A phenylalanine on a loop, flanked by a short strand and a largely nonpolar helix face, marks the binding site on this FecR domain-containing protein from Sphingomonadaceae. Every structure and effect described here is computed, and nothing rests on a binding measurement.

Target sequence: MLSFDQAKLADVAAEFNRYNDHKLVIADSNAAAIRIGGTFQASNVQVFARLLRDAYGLRIDRMGDEVTISS

Starting minibinder: SRVLRVRARGKRGGEEMEYVLYQDDDGRWYFAREDEGFDPAEPPSRSSVTDADLFDMLDALSDMMEDPSLSPEDREAAREGYRGVIAEWKRRQQ

That residue is the target's Phe40. From the binder's first helix, Phe55 meets it along with Val47 and Leu51. From the second, Trp89 lies among the target's Ile36, Phe40, Leu51, Ala55 and Tyr56. All replacements are in the binder and are made on the working design, the best one so far.

## Design 1: positions 12 and 58

With Arg12 to Glu and Leu58 to Thr, predicted binding is reduced, and neither is kept. Loop position 12 stays clear of the target. On the first helix, Leu58 rests against the target's Leu51, whereas the smaller, polar threonine only grazes Val47 and Leu51, the likely cause of the loss.

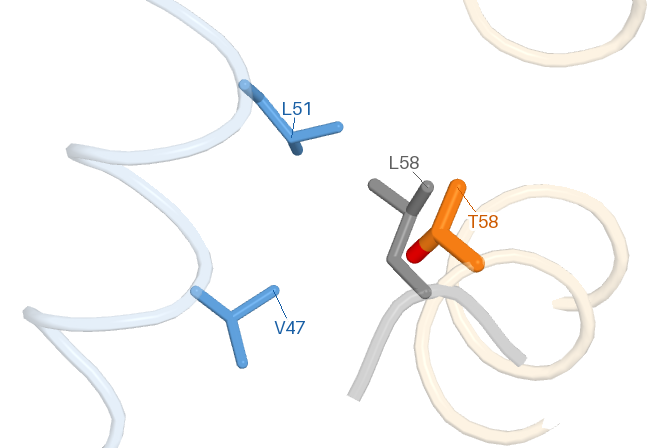
Leu58 to Thr near the target's Val47 and Leu51, with the old side chain gray, the new one orange and target residues blue. In every panel, a dashed line is a polar contact in that particular model; the text counts only contacts that most of the models share.

## Design 2: positions 56 and 89

Asp56 to Tyr with Trp89 to Val underperforms in silico and is dropped. Position 56 trades a hydrogen bond to the target's Gln41 for contact with Met1. Valine just reaches Leu51, leaving most of the tryptophan's nonpolar patch uncovered, which is probably the greater cost.

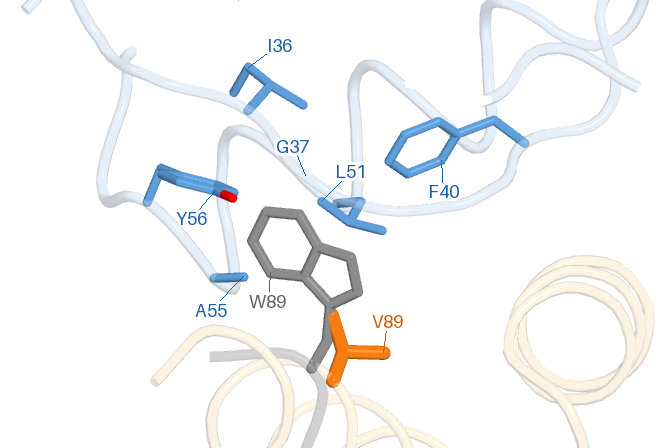
Trp89 to Val among the target's Ile36, Phe40, Leu51, Ala55 and Tyr56.

## Design 3: positions 34 and 56

Glu34 to Asp and Asp56 to Glu leave predicted binding essentially unchanged, so the working design stands. Both preserve charge. Loop position 34 has no lasting target contact, and Glu56 keeps the hydrogen bond to the target's Gln41 despite its extra length.

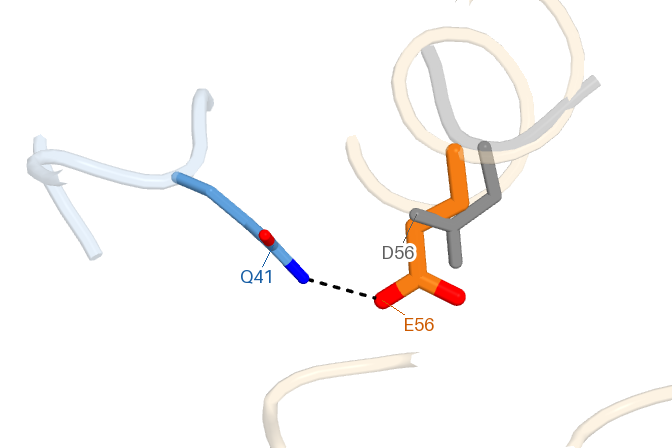
Asp56 to Glu beside the target's Gln41.

## Design 4: positions 55 and 82

Phe55 to Ser with Tyr82 to Arg is computed to be strongly unfavorable and is discarded. The binder can no longer be placed reliably, so only the old contacts offer clues. Serine is presumably too small and polar to cover the target's Phe40, Val47 and Leu51. The second helix also loses a tyrosine that lies against the target's Asp54 and hydrogen-bonds to it.

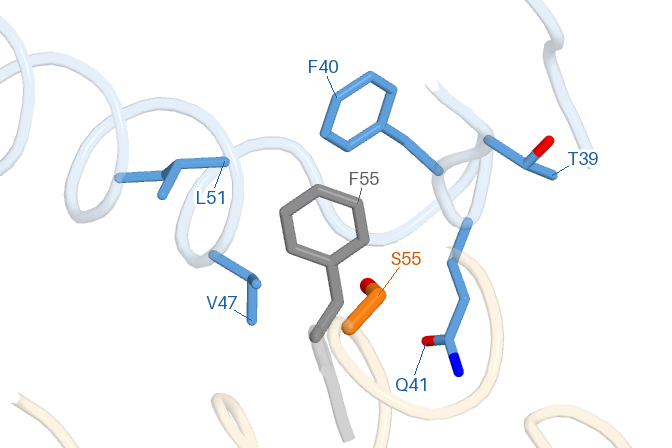
Phe55 to Ser with the target's Phe40, Val47 and Leu51.

## Design 5: positions 12 and 86

Arg12 to Lys plus Ile86 to Leu is predicted to weaken binding and is not retained. Position 12 remains outside the interface. On the second helix, leucine keeps the target's Asp54 and Ala55 but loses Leu51, suggesting that isoleucine's branching fits better. New contacts from binder Ser62 and Lys90 do not make up the difference.

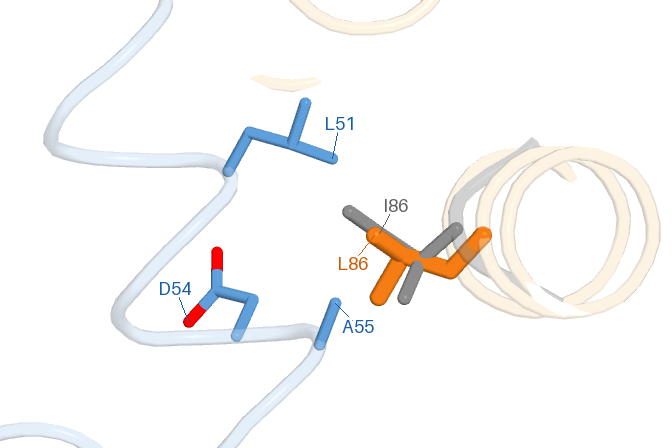
Ile86 to Leu near the target's Leu51, Asp54 and Ala55.

## Design 6: positions 59 and 93

Asp59 to Glu with Gln93 to His outperforms the start in silico and becomes the working design. The longer Glu59 stays on the target's Val47 and swaps a salt bridge with Arg50 for a hydrogen bond to Asn44. His93 gives up a hydrogen bond to the Gly37 backbone but lies across Gly37 and Gly38, where the lack of side chains may suit a flat ring. Binder Ser62 and Gln94 gain contacts while Trp89 loses some. Neither replacement can be credited alone.

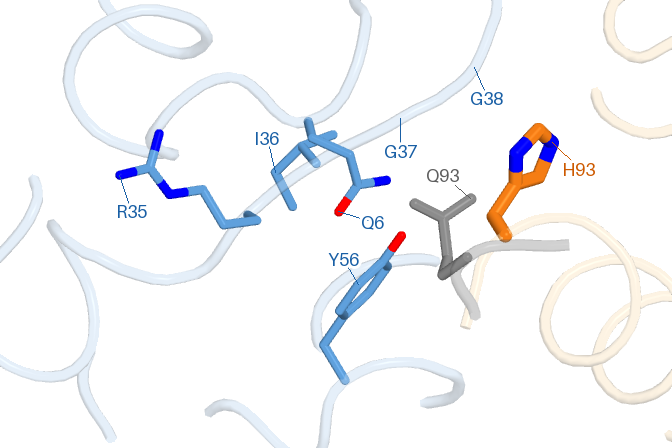
Gln93 to His near the target's Gln6, Gly37 and Gly38.

## Design 7: positions 82 and 89

After Tyr82 to Glu and Trp89 to Leu, predicted binding is greatly reduced, and both are rejected. No dependable binding arrangement emerges. Glutamate would put a negative charge beside the target's Asp54, formerly a hydrogen-bond partner. Leucine offers less surface than tryptophan to Gly38, Phe40 and Leu51, and cannot maintain its hydrogen bond to Tyr56.

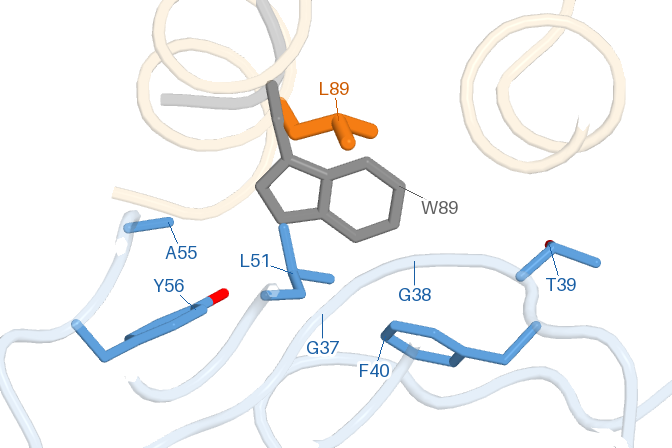
Trp89 to Leu, overlaid on the earlier design's pose, with the target's Gly38, Phe40, Leu51 and Tyr56.

## Design 8: positions 55 and 93

Phe55 to Leu with His93 to Gln is predicted to be harmless, but brings no gain and is not adopted. Leucine still reaches the target's Phe40, Val47 and Phe48, though not Gln41. Gln93 recovers its bond to the Gly37 backbone. Binder Leu58 and Ile86 settle onto Leu51, perhaps offsetting the lost ring.

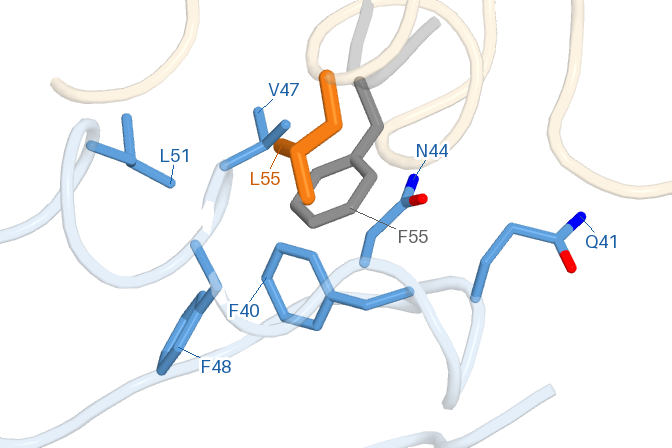
Phe55 to Leu among the target's Phe40, Gln41, Val47 and Phe48.

## Design 9: positions 89 and 90

Trp89 to Tyr and Lys90 to Arg are together predicted to strengthen binding, and both join the working design. Tyr89 keeps the target's Phe40 and Leu51 and the hydrogen bond to Tyr56, while adding close contact with Gly37, Ala55 and Tyr56. It also hydrogen-bonds to the Gly37 backbone, so a hydroxyl-tipped ring seems to suit this nonpolar patch with polar edges. Arg90 touches Ala55 as lysine does, making tyrosine the likelier contributor. Elsewhere, binder Ser62 gains a hydrogen bond to Arg50, and Asp51 loses one to Thr39.

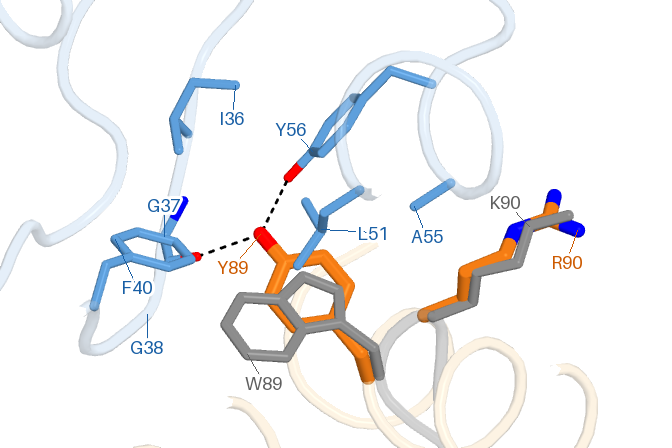
Trp89 to Tyr and Lys90 to Arg with the target's Gly37, Phe40, Leu51, Ala55 and Tyr56.

## Design 10: positions 62 and 66

Ser62 to Phe with Glu66 to Gln is computed to be about neutral and is set aside. Both first-helix positions face the target's Arg50. The serine's hydrogen bond and the glutamate's salt bridge give way to a ring lying against the arginine. Either the ring compensates or those polar links contribute little.

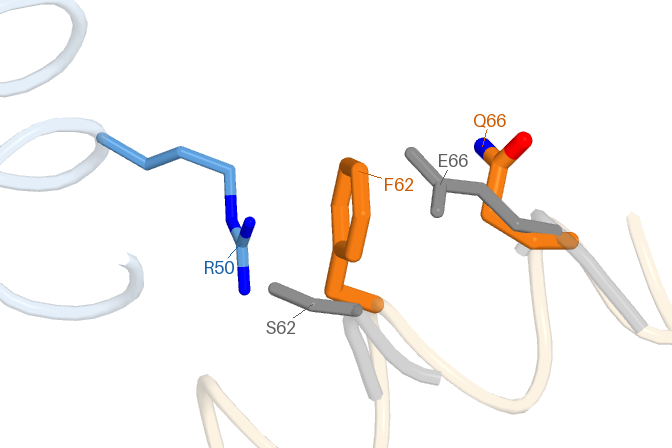
Ser62 to Phe and Glu66 to Gln around the target's Arg50.

## Design 11: positions 12 and 62

With Arg12 to Glu and Ser62 to Phe, predicted binding is about unchanged, and neither is kept. Position 12 loses a glancing contact with the target's Met1. Phe62 again leans on Arg50, and binder Glu66 loses its salt bridge. The apparent tolerance of Glu12 points further toward Thr58 as the liability in design 1.

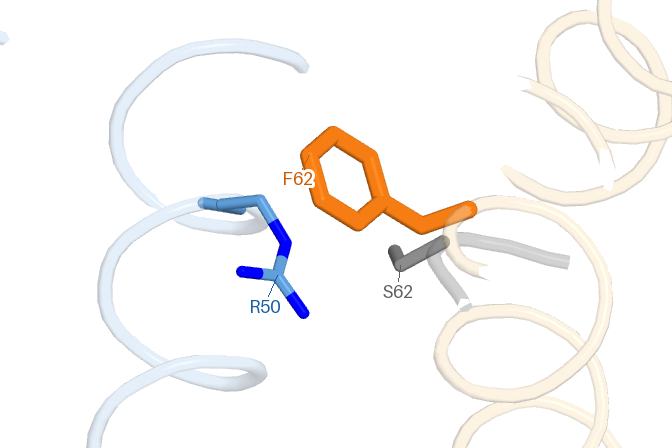
Ser62 to Phe beside the target's Arg50.

## Design 12: positions 59 and 86

Glu59 to Leu with Ile86 to Thr is predicted to be very harmful and is discarded. The binder's placement becomes uncertain. Leucine cannot hydrogen-bond to the target's Asn44, and threonine brings less nonpolar surface to Asp54 and Ala55. Loosening both helices at once may explain the size of the drop.

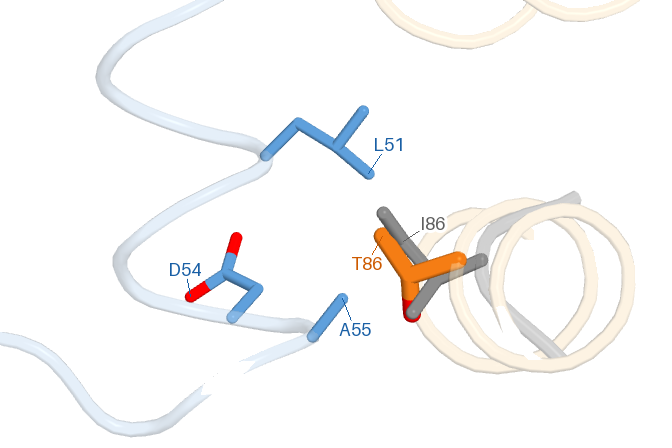
Ile86 to Thr with the target's Leu51, Asp54 and Ala55.

## Design 13: positions 59 and 89

Glu59 to Asp with Tyr89 to Trp, a return to two starting residues, underperforms in silico and is dropped. Asp59 keeps the target's Asn44 and Val47 and pairs with Arg50, while binder Glu66 loses that salt bridge. Tryptophan forfeits the Gly37 backbone bond and the close fit against Ala55 and Tyr56. Arg90 is still present, which supports, without proving, the case for tyrosine.

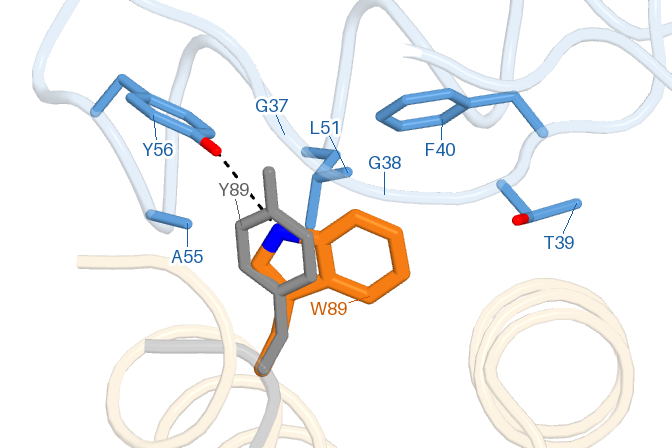
Tyr89 to Trp among the target's Gly37, Phe40, Leu51, Ala55 and Tyr56.

## Design 14: positions 6 and 39

With Val6 to Ala and Asp39 to Val, predicted binding is improved, and both enter the working design. Neither position, on the binder's first strand and a loop respectively, holds a target contact before or after. The only interface change is the loss of binder Glu66's salt bridge to Arg50, so the contacts do not explain the gain.

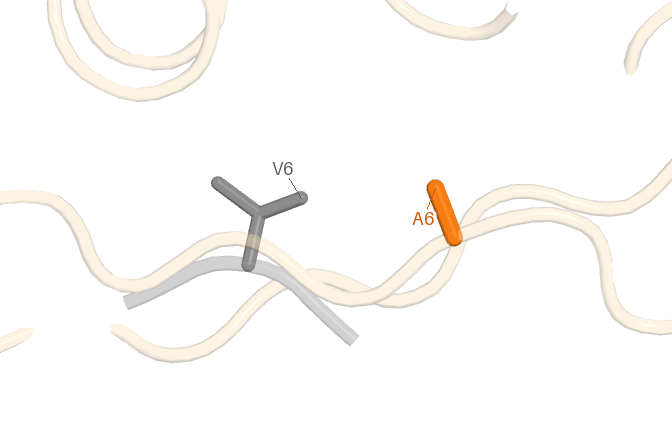
Val6 to Ala, with the old binder overlaid on the new pose and no target residue near enough to draw.

## Design 15: positions 56 and 81

Asp56 to Arg plus Gly81 to Ala is computed to be unfavorable and is not retained. Neither helical position engages the target steadily in the working design. Arg56 merely brushes the target's Met1, and Ala81 stays clear. Binder Ser62 loses its hydrogen bond to Arg50, but Glu59 and Ile86 gain contacts, leaving the cause unclear.

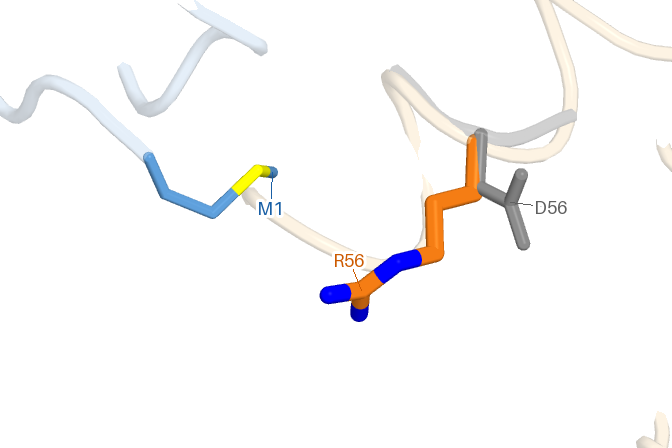
Asp56 to Arg near the target's Met1.

## Design 16: positions 55 and 94

Phe55 to Ile and Gln94 to Tyr are predicted to weaken binding as a pair, so the working design stands. Phenylalanine spans the target's Phe40, Gln41, Val47 and Phe48. Isoleucine retains only Phe40, perhaps because it is shorter and branches near the backbone. At the binder's end, Tyr94 still meets the target's Tyr56 but lacks glutamine's hydrogen bond to the Ala55 backbone.

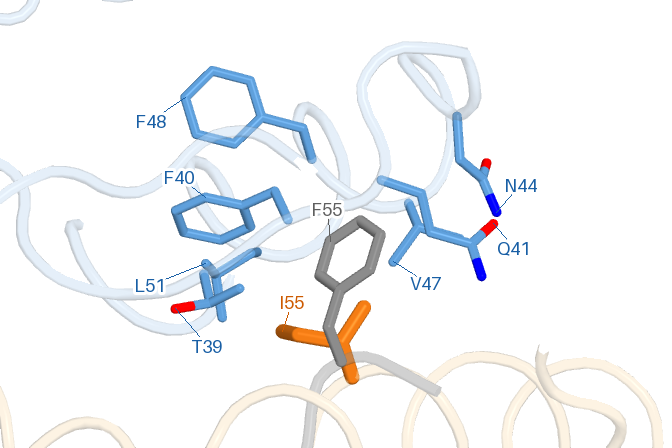
Phe55 to Ile with the target's Phe40, Gln41, Val47 and Phe48.

## Design 17: positions 52 and 55

Ala52 to Gln with Phe55 to Leu underperforms badly in silico and is rejected. Gln52 adds a hydrogen bond to the target's Thr39 backbone, but the binder shifts. Leu55 now meets only Phe40 and Leu51, and binder Asp51, Leu58 and Ile86 all lose contacts. Since design 8 tolerates Leu55, the added bulk at 52 is suspect, although the surrounding sequence also differs.

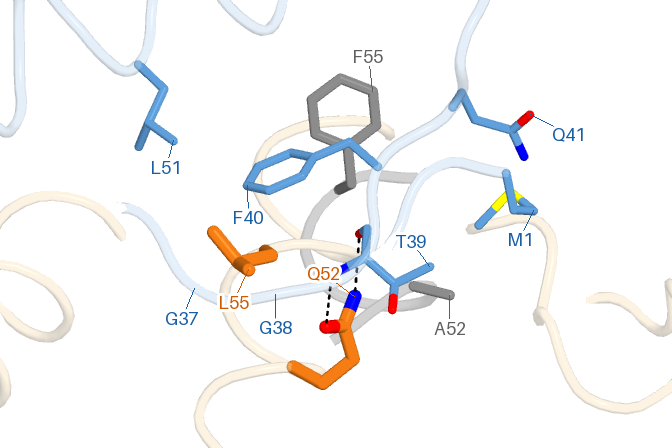
Phe55 to Leu and Ala52 to Gln near the target's Thr39, Phe40 and Leu51.

## Design 18: positions 55 and 58

Phe55 to Arg with Leu58 to Ile is predicted to weaken binding severely, and neither is kept. The modelled complex is too uncertain to interpret. Arginine would bring a charge onto the target's Phe40, Val47 and Phe48, a probable mismatch, while isoleucine may fit differently against Leu51.

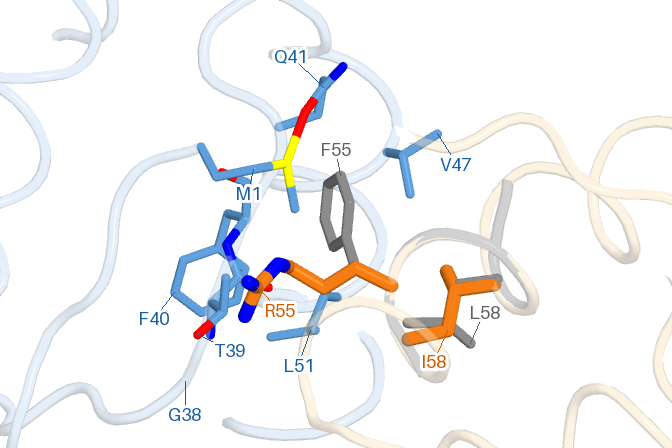
Phe55 to Arg and Leu58 to Ile, overlaid on the earlier design's pose, with the target's Phe40, Val47 and Leu51.

## What the predictions favor

Design 14 is the best overall, far outperforming the start in silico with a confidently modelled interface. It carries Val6 to Ala, Asp39 to Val, Asp59 to Glu, Trp89 to Tyr, Lys90 to Arg and Gln93 to His.

Final sequence: SRVLRARARGKRGGEEMEYVLYQDDDGRWYFAREDEGFVPAEPPSRSSVTDADLFDMLEALSDMMEDPSLSPEDREAAREGYRGVIAEYRRRHQ

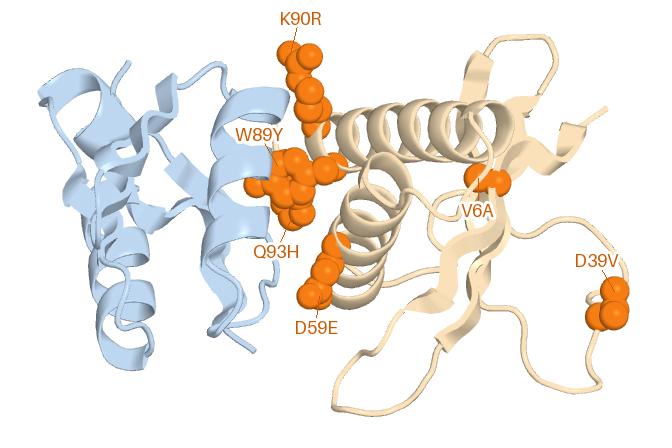
The final complex, with the target pale blue, the binder pale orange and side chains that differ from the start as orange spheres.

Because the replacements come in pairs, individual preferences are inferences. The predictions favor two aromatic anchors around the target's Phe40: Phe55, which extends to Val47 and Phe48, and Tyr89, which covers Leu51 and Ala55 while hydrogen-bonding to Gly37 and Tyr56. Leucine at 55 is tolerated in only one of its two settings.

Around these anchors, the favored binder places nonpolar Leu58 and Ile86 against the target's helix and His93 over its glycines, with hydrogen bonds from Tyr82 to Asp54 and from Glu59 to Asn44. Salt bridges to the target's Arg50 appear dispensable, and binder positions 62 and 66 accept some variation.

The predictions argue against small, charged or beta-branched residues at binder position 55, aliphatic residues at 89, charge at 82, threonine at 58 or 86, and extra bulk at 52.